Mutating a nanobody against avian phospholipase A2

Target, phospholipase A2 from a bird: MRNLLLAVLLACGNVLQLERMIRAATGRSALLSYSWYGCFCGIGGSGTPVDATDRCCQAHDCCYRRLREGGCSPLITPYRFSSSHGHSACSEYGPGSGSSTGPAPTCLCDTAVASCFASALRSYNNSYRFYLKLKCQGSKLQC

Starting nanobody, numbered sequentially along its chain: EVQLVESGGGVVQPGGSLRLSCVASRILSDYSLMAWYRQTPGNQRDWLATILSGDNINYADSVKGRFTVSRDNAKNTVYLQMNSLRPEDTALYYCRDVTGDYWGQGTLVTVSS

Predicted complex (target, then binder):
């Protein structure tokens, strides 16, 4: 109960930070454009990514998984960032930086996916926007 | 668990260059968030640079323009090219797998006249 309640409360904050990054990089709402895309965008993921945008999501899922394996809780770890001309930069200071100086790892995962989505915009395919996950046969996330 | 082994440290004159290597025991990918730090006696480790992919690299202001980080995933290796070295760059240099919070043993760099 306590861990689930804490995750729900903090996840809303971190989702908003990620949403702002993706909107700055792509001009699109992450909720509407990326929450169900392909096999890896959104919660969970298995099978083979359907395109470049989906590969961005696979990489982000892997980035987060490695943070969780190291004891980090990326969905509840706050961080600070700034955006300029579609590019986001993680603060070297502030919450989420851990015991060492340098940018928060969760923030770095999030800037990477935002940049990846921007690079893949030309191949974004609306046919994959609300993809049927049953079509995502195969292994769970492999990193 | 990831084991990291740094190498390439040594003694160099001011203005010189060194290339550090960090070999990982696990396959590195564009999903592996790798970083370089350094530490002088009595101080905390200072962040220098972080790399996720060739397009996602960040540097501390103190080393921007002088240090370059790169990676070769086929060799499970991350590099730190250090140019225009100064005596204040003398430190023990560490490679870190940031996502899993693994550290190497460090390699000593001494910049002396």
């Amino acid at each position: 109960m306590r861990n689930l309640l804490l995750a729900v409360l903090l996840a809303c904050g971190n989702v908003l930070q990620l949403e702002r990054m993706i909107r700055a990089a792509t001009g699109r709402s992450a909720l509407l454009s990326y929450s169900w895309y392909g096999c890896f965008c959104g919660i969970g993921g298995s099978g083979t990514p359907v395109d470049a945008t989906d590969r961005c999501c696979q990489a982000h899922d892997c980035c987060y998984r490695r943070l969780r394996e190291g004891g980090c809780s990326p969905l509840i770890t706050p961080y600070r960032f700034s955006s300029s001309h579609g590019h986001s930069a993680c603060s070297e200071y502030g919450p989420g930086s851990g015991s060492s100086t340098g940018p928060a790892p969760t923030c770095l995962c999030d800037t990477a996916v935002a940049s990846c989505f921007a690079s893949a915009l030309r191949s974004y395919n609306n046919s994959y926007r609300f993809y049927l996950k049953l079509k995502c046969q195969g292994s769970k996330l492999q990193c | 668990e990831v084991q990291l082994v740094e190498s390439g440290g040594g003694v160099v004159q001011p203005g010189g260059s060194l290339r550090l290597s960090c070999v990982a025991s696990r396959i590195l990918s564009d999903y592996s968030l790798m970083a370089w730090y350094r530490q002088t006696p009595g101080n905390q480790r200072d962040w220098l640079a972080t790399i996720l992919s060739g397009d996602n690299i960040n540097y501390a202001d103190s080393v921007k323009g002088r240090f370059t980080v790169s990676r070769d995933n086929a060799k499970n290796t991350v590099y730190l090219q250090m140019n225009s070295l100064r005596p204040e760059d003398t430190a023990l240099y560490y490679c870190r797998d940031v996502t899993g919070d693994y550290w190497g043993q460090g390699t000593l760099v001494t910049v002396s006249s």

All structures and binding effects here were computed, and would need confirming by experiment.

1. Thr50 to Tyr, in the nanobody's CDR2, was predicted to bind worse than the starting design. The threonine had rested against the target's Leu108, whereas the tyrosine variant could not be placed reliably. A large ring may have been difficult to accommodate there, but without a dependable structure the cause remained uncertain. The starting design stayed as the current lead.

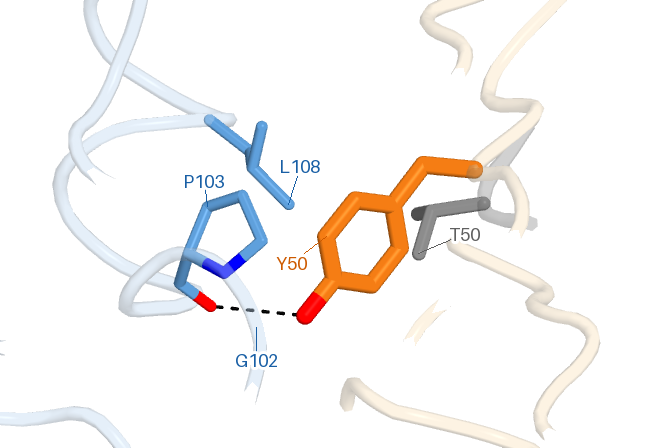
Thr50 to Tyr beside target Gly102, Pro103 and Leu108, with the old side chain in gray, the new one in orange and target residues in blue. Throughout, dashed lines are the polar contacts of just the one model drawn; a bond that most other predictions lack is treated as absent in the text.

2. Ser32 to Leu, in CDR1, was predicted to be neutral and was not kept. The serine had hydrogen bonded to the target's Arg66. Leucine, which has no hydroxyl, made no lasting contact, so that bond apparently contributed little in the starting design.

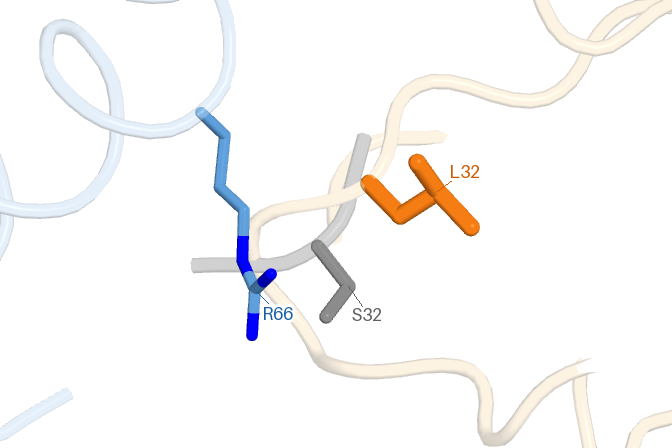
Ser32 to Leu, shown with target Arg66.

3. Changing Leu52 to Ala in CDR2 was predicted to make little difference. The leucine had only grazed the target's Ala112, and the shorter alanine had no consistent partner. There was probably little packing to lose at this stage. The current lead retained Leu52.

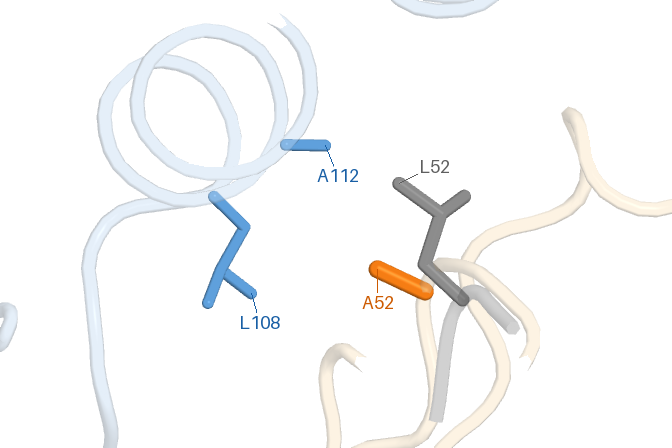
Leu52 to Ala, shown with target Leu108 and Ala112.

4. Ile27 to Glu, in CDR1, also left predicted binding about the same. Neither the hydrophobic residue nor the charged one engaged the target, which may explain the tolerance. Elsewhere, the nanobody's Asn56 gained a hydrogen bond to the backbone of target Leu108, without evident benefit. The mutation was set aside.

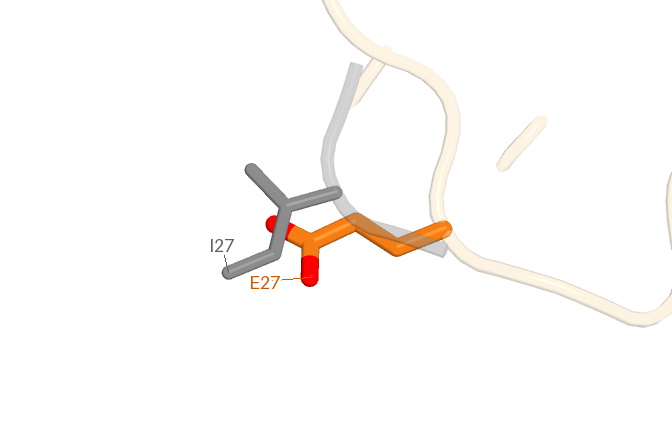
Ile27 to Glu, with no target residue near enough to draw.

5. Gly54 to Pro, in CDR2, was predicted to bind better and became the current lead. Neither residue made steady contact with the target, but other contacts rearranged. The nanobody's Leu33 moved from target Leu108 to Arg66 and Leu67, its Leu52 took up packing against Leu108, and its Thr99 left Leu67. Proline restricts the backbone far more than glycine does, so it may have helped indirectly by favoring a useful loop shape.

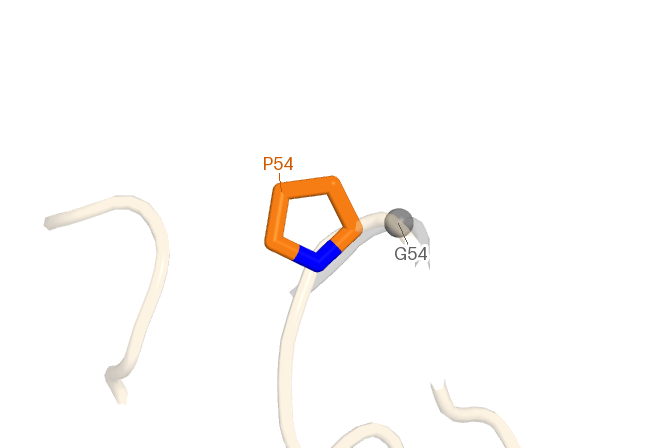
Gly54 to Pro, with the old binder overlaid on the new pose and no target residue near enough to draw.

6. Asn56 to Ile, in CDR2, was predicted to be deleterious and was rejected. Asparagine had lain against the target's Ala112, and isoleucine reached Cys116 as well. However, the nanobody shifted, Leu33 returned to target Leu108, and Leu52 lost its contact there. The extra hydrophobic contact seemed not to compensate for undoing the arrangement that had come with Pro54.

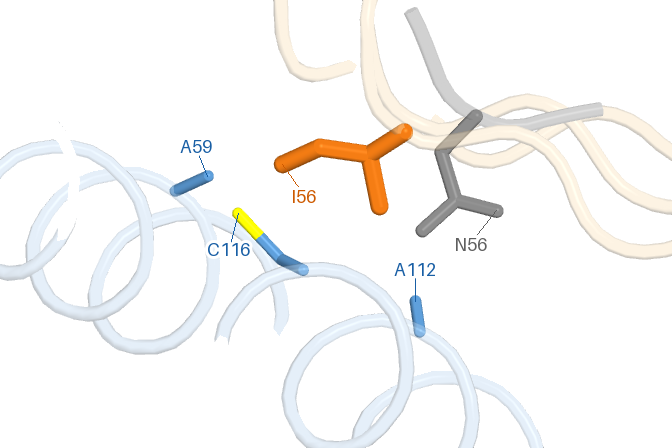
Asn56 to Ile, shown with target Ala59, Ala112 and Cys116.

7. With Leu52 to Gln, the nanobody was predicted to bind worse. Leu52 now packed against the target's Leu108, whereas the polar glutamine merely brushed Ala112. The nanobody's Asn58 also lost Leu108, although its Asp97 and Thr99 gained polar bonds to target Arg66. Unlike the alanine in trial 3, this mutation removed an established hydrophobic contact, which may explain the different result. Leu52 stayed.

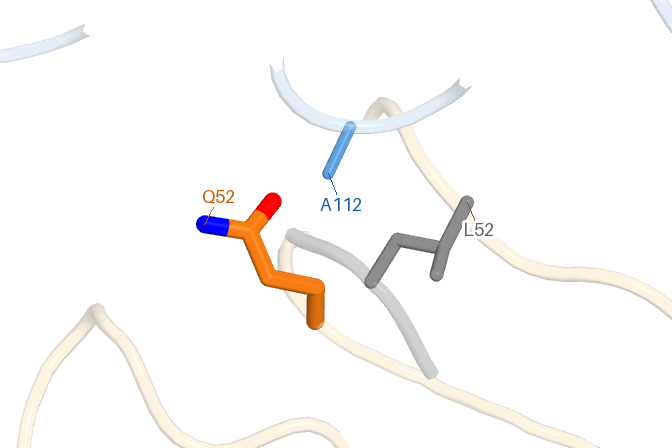
Leu52 to Gln near target Ala112, with the old binder overlaid on the new pose.

8. Asp101 to Asn, in CDR3, was predicted to be deleterious and was dropped. The aspartate had no regular partner on the target, and the uncharged asparagine only skimmed Gly70. New hydrogen bonds appeared elsewhere, but the nanobody's Leu33 lost target Arg66 and Leu67, and its Leu52 lost Leu108. The cost was therefore probably indirect.

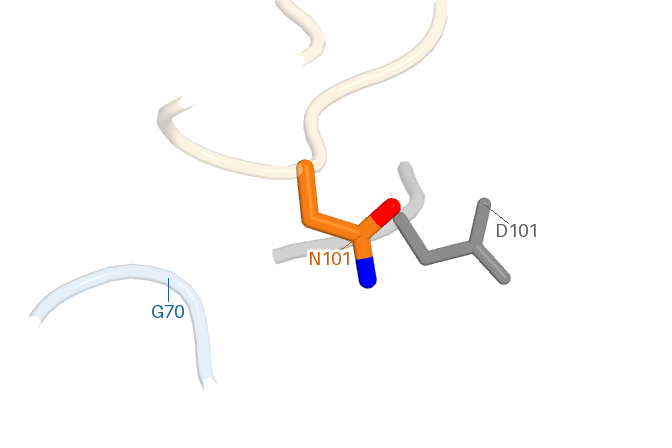
Asp101 to Asn, shown with target Gly70.

9. Arg96 to Asn, at the base of CDR3, was predicted to bind worse than the current lead. Neither side chain held a contact with the target, yet the nanobody settled differently. Its Leu33 exchanged target Arg66 and Leu67 for Ala112, and its framework Tyr37 lost a hydrogen bond to the backbone of target Thr101. Arg96 may have supported the binding surface indirectly, and it was retained.

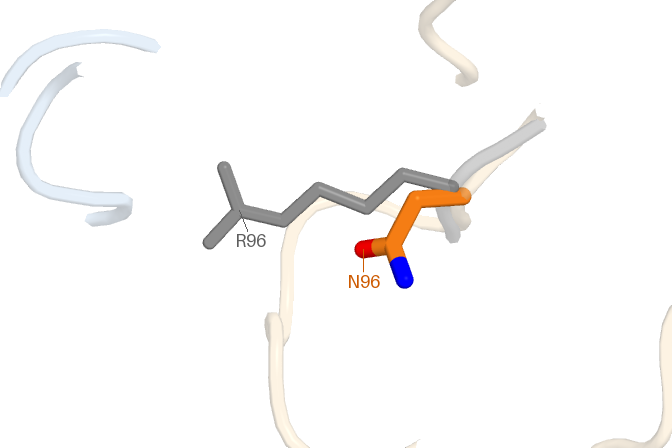
Arg96 to Asn, with the old binder overlaid on the new pose and no target residue near enough to draw.

10. Leu33 to Ile, in CDR1, was predicted to bind far better and became the current lead. Leucine had lain against the target's Arg66 and Leu67, while isoleucine sat against Pro105 and Leu108. As the nanobody shifted, its Tyr31 gained target Cys63 and Arg66, and its Trp47 gained Thr101. Its Thr50 and Asn58 left Leu108, and Asn56 left Ala112. Isoleucine is the same size as leucine but branches closer to the backbone, a shape that may have fitted this hydrophobic patch better and reseated the neighboring residues.

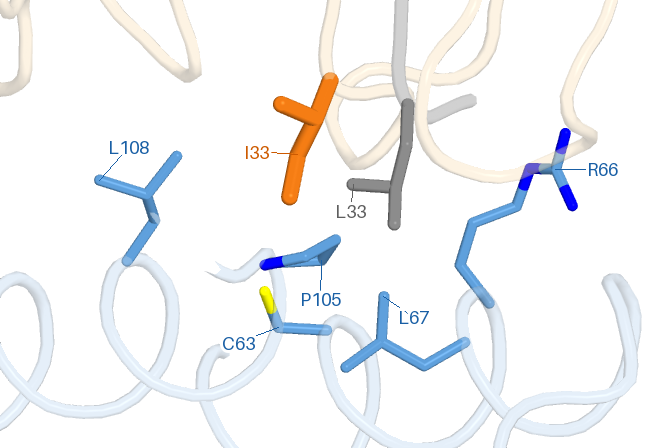
Leu33 to Ile, shown with target Cys63, Arg66, Leu67, Pro105 and Leu108.

11. Tyr31 to Phe, in CDR1, was predicted to be neutral. Tyrosine had spread across the target's Ala59, Cys62, Cys63, Arg66 and Cys143, and phenylalanine preserved all but the Cys143 contact. This suggested that the ring did the useful packing and the hydroxyl added little. The current lead kept Tyr31.

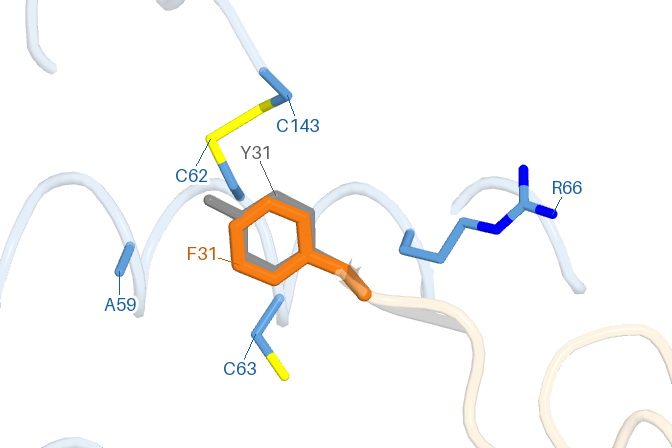
Tyr31 to Phe, shown with target Ala59, Cys62, Cys63, Arg66 and Cys143.

12. Gly100 to Arg, in CDR3, was predicted to bind worse and was not adopted. Glycine had made only marginal contact with the target's Arg66. The new arginine formed a salt bridge with target Glu69 and a hydrogen bond to its backbone, but it also brought a positive charge close to Arg66. Repulsion, or the loss of glycine's flexibility, may have outweighed the new bonds.

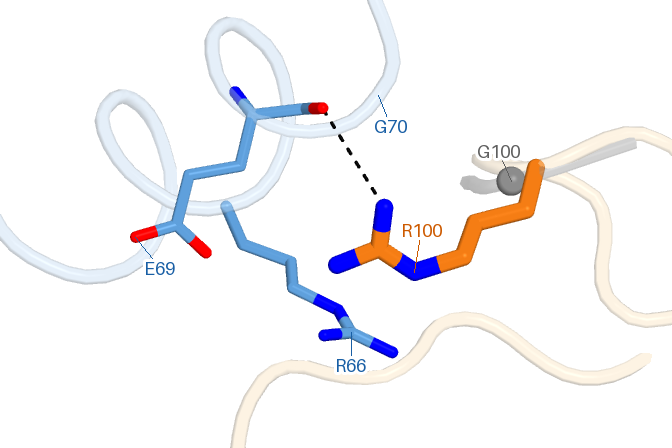
Gly100 to Arg, shown with target Arg66, Glu69 and Gly70.

13. For Asp97 to Arg, also in CDR3, the prediction was much worse binding. In the current lead, the aspartate formed a salt bridge with the target's Arg66, whereas arginine found no stable partner. The nanobody's Tyr31 also lost target Ala59 and Cys63, and its Ile33 lost Leu108. Reversing the charge probably removed an anchor that had kept this packing in place. Asp97 was retained.

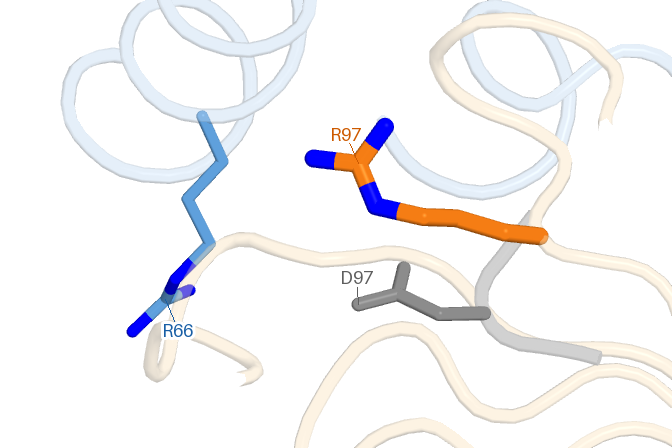
Asp97 to Arg, shown with target Arg66.

14. Asn56 to Gly, in CDR2, was predicted to be strongly deleterious and was discarded. By now the asparagine hydrogen bonded to the target's Thr111 and to the backbone of Leu108. Glycine lost these bonds and only grazed Ala112, while the nanobody's Tyr31 slipped from target Cys63 and Arg66. Together with the isoleucine in trial 6, this suggested that a compact polar side chain suited the position better than either a hydrophobic one or none.

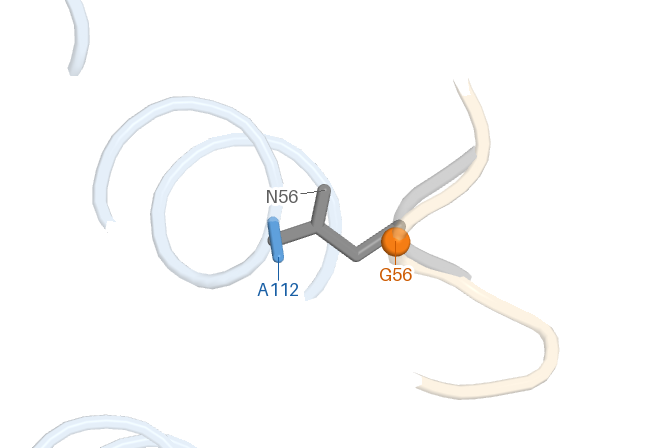
Asn56 to Gly near target Ala112, with the old binder overlaid on the new pose.

15. Ser29 to Tyr, in CDR1, was predicted to bind worse, so serine stayed. Although Ser29 had hydrogen bonded to the target's Arg66 in the starting design, it had no steady partner in the current lead, and neither did tyrosine. The contacts did not explain the result.

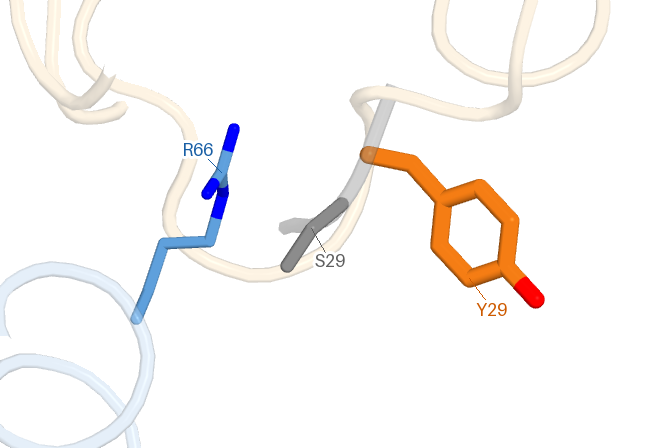
Ser29 to Tyr, shown with target Arg66.

16. The Tyr31 to Ser variant was predicted to bind far worse and was rejected. Of the tyrosine's partners on the target, the small serine reached only Arg66. The nanobody moved, its Ile33 lost target Pro105, its Trp47 lost Thr101, and its Thr50 lost Pro103. Since phenylalanine had been tolerated, the likely cause was the loss of the ring's broad packing surface.

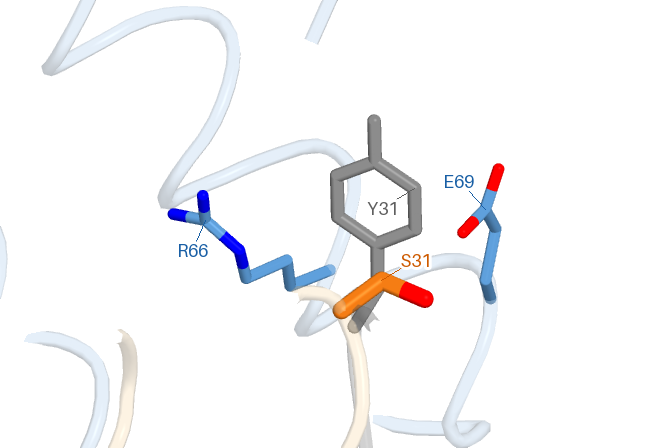
Tyr31 to Ser near target Arg66 and Glu69, with the old binder overlaid on the new pose.

17. Ser29 to Met was predicted to be strongly deleterious and was not kept. Like serine, methionine made no persistent contact with the target. The nanobody nevertheless shifted, and its nearby Tyr31 lost target Ala59, Cys62 and Cys63. Both larger replacements at position 29 had now fared worse, hinting that CDR1 favored a small residue there.

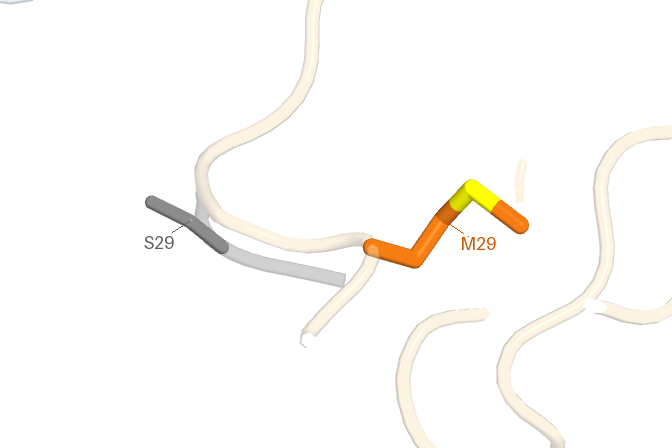
Ser29 to Met, with the old binder overlaid on the new pose and no target residue near enough to draw.

18. Tyr31 to Glu was predicted to bind much worse, leaving the current lead unchanged. Glutamate kept only the contact with the target's Cys143 and formed no salt bridge with Arg66. The nanobody shifted, its Ile33 lost target Pro105, and its Leu52 lost Cys63. A charged side chain was probably a poor substitute for a ring on this largely nonpolar patch.

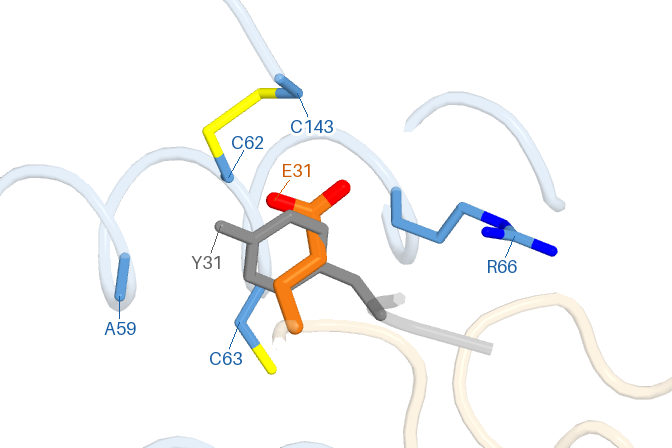
Tyr31 to Glu, shown with target Ala59, Cys62, Cys63, Arg66 and Cys143.

The best design came from trial 10 and carried Gly54 to Pro and Leu33 to Ile. It was predicted to bind far better than the starting nanobody, although its modelled interface was only moderately certain.

Final sequence: EVQLVESGGGVVQPGGSLRLSCVASRILSDYSIMAWYRQTPGNQRDWLATILSPDNINYADSVKGRFTVSRDNAKNTVYLQMNSLRPEDTALYYCRDVTGDYWGQGTLVTVSS

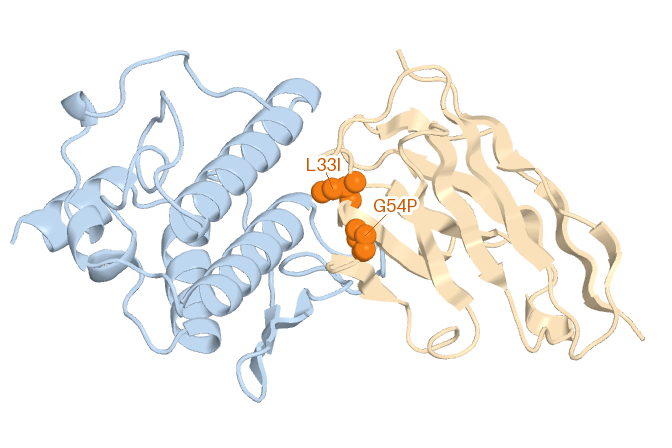
The whole final complex, with the target in pale blue, the binder in pale orange and the side chains that differ from the start as orange spheres.

For this target, the predictions favored an aromatic ring, Tyr or Phe, at nanobody position 31 to cover the helical surface around target Ala59, Cys62 and Cys63. They favored Ile at 33 against target Pro105 and Leu108, and hydrophobic Leu at 52 against Cys63 and Leu108. The preferred polar anchors were Asp at 97, opposite target Arg66, and Asn at 56, bonded to Thr111 and the Leu108 backbone. The nanobody's Tyr37, Trp47, Thr50 and Asn58 met the target loop around Thr101 to Pro103, and its Val98 and Thr99 met Pro105, Arg66 and Leu67, though of these only Thr50 was varied.

Among residues without steady target contact, the predictions favored Pro at 54 and keeping Ser29, Arg96 and Asp101. They argued against small or charged residues at 31, larger ones at 29 and 50, Gln at 52, Ile or Gly at 56, and positive charges at 97 or 100, near the target's Arg66.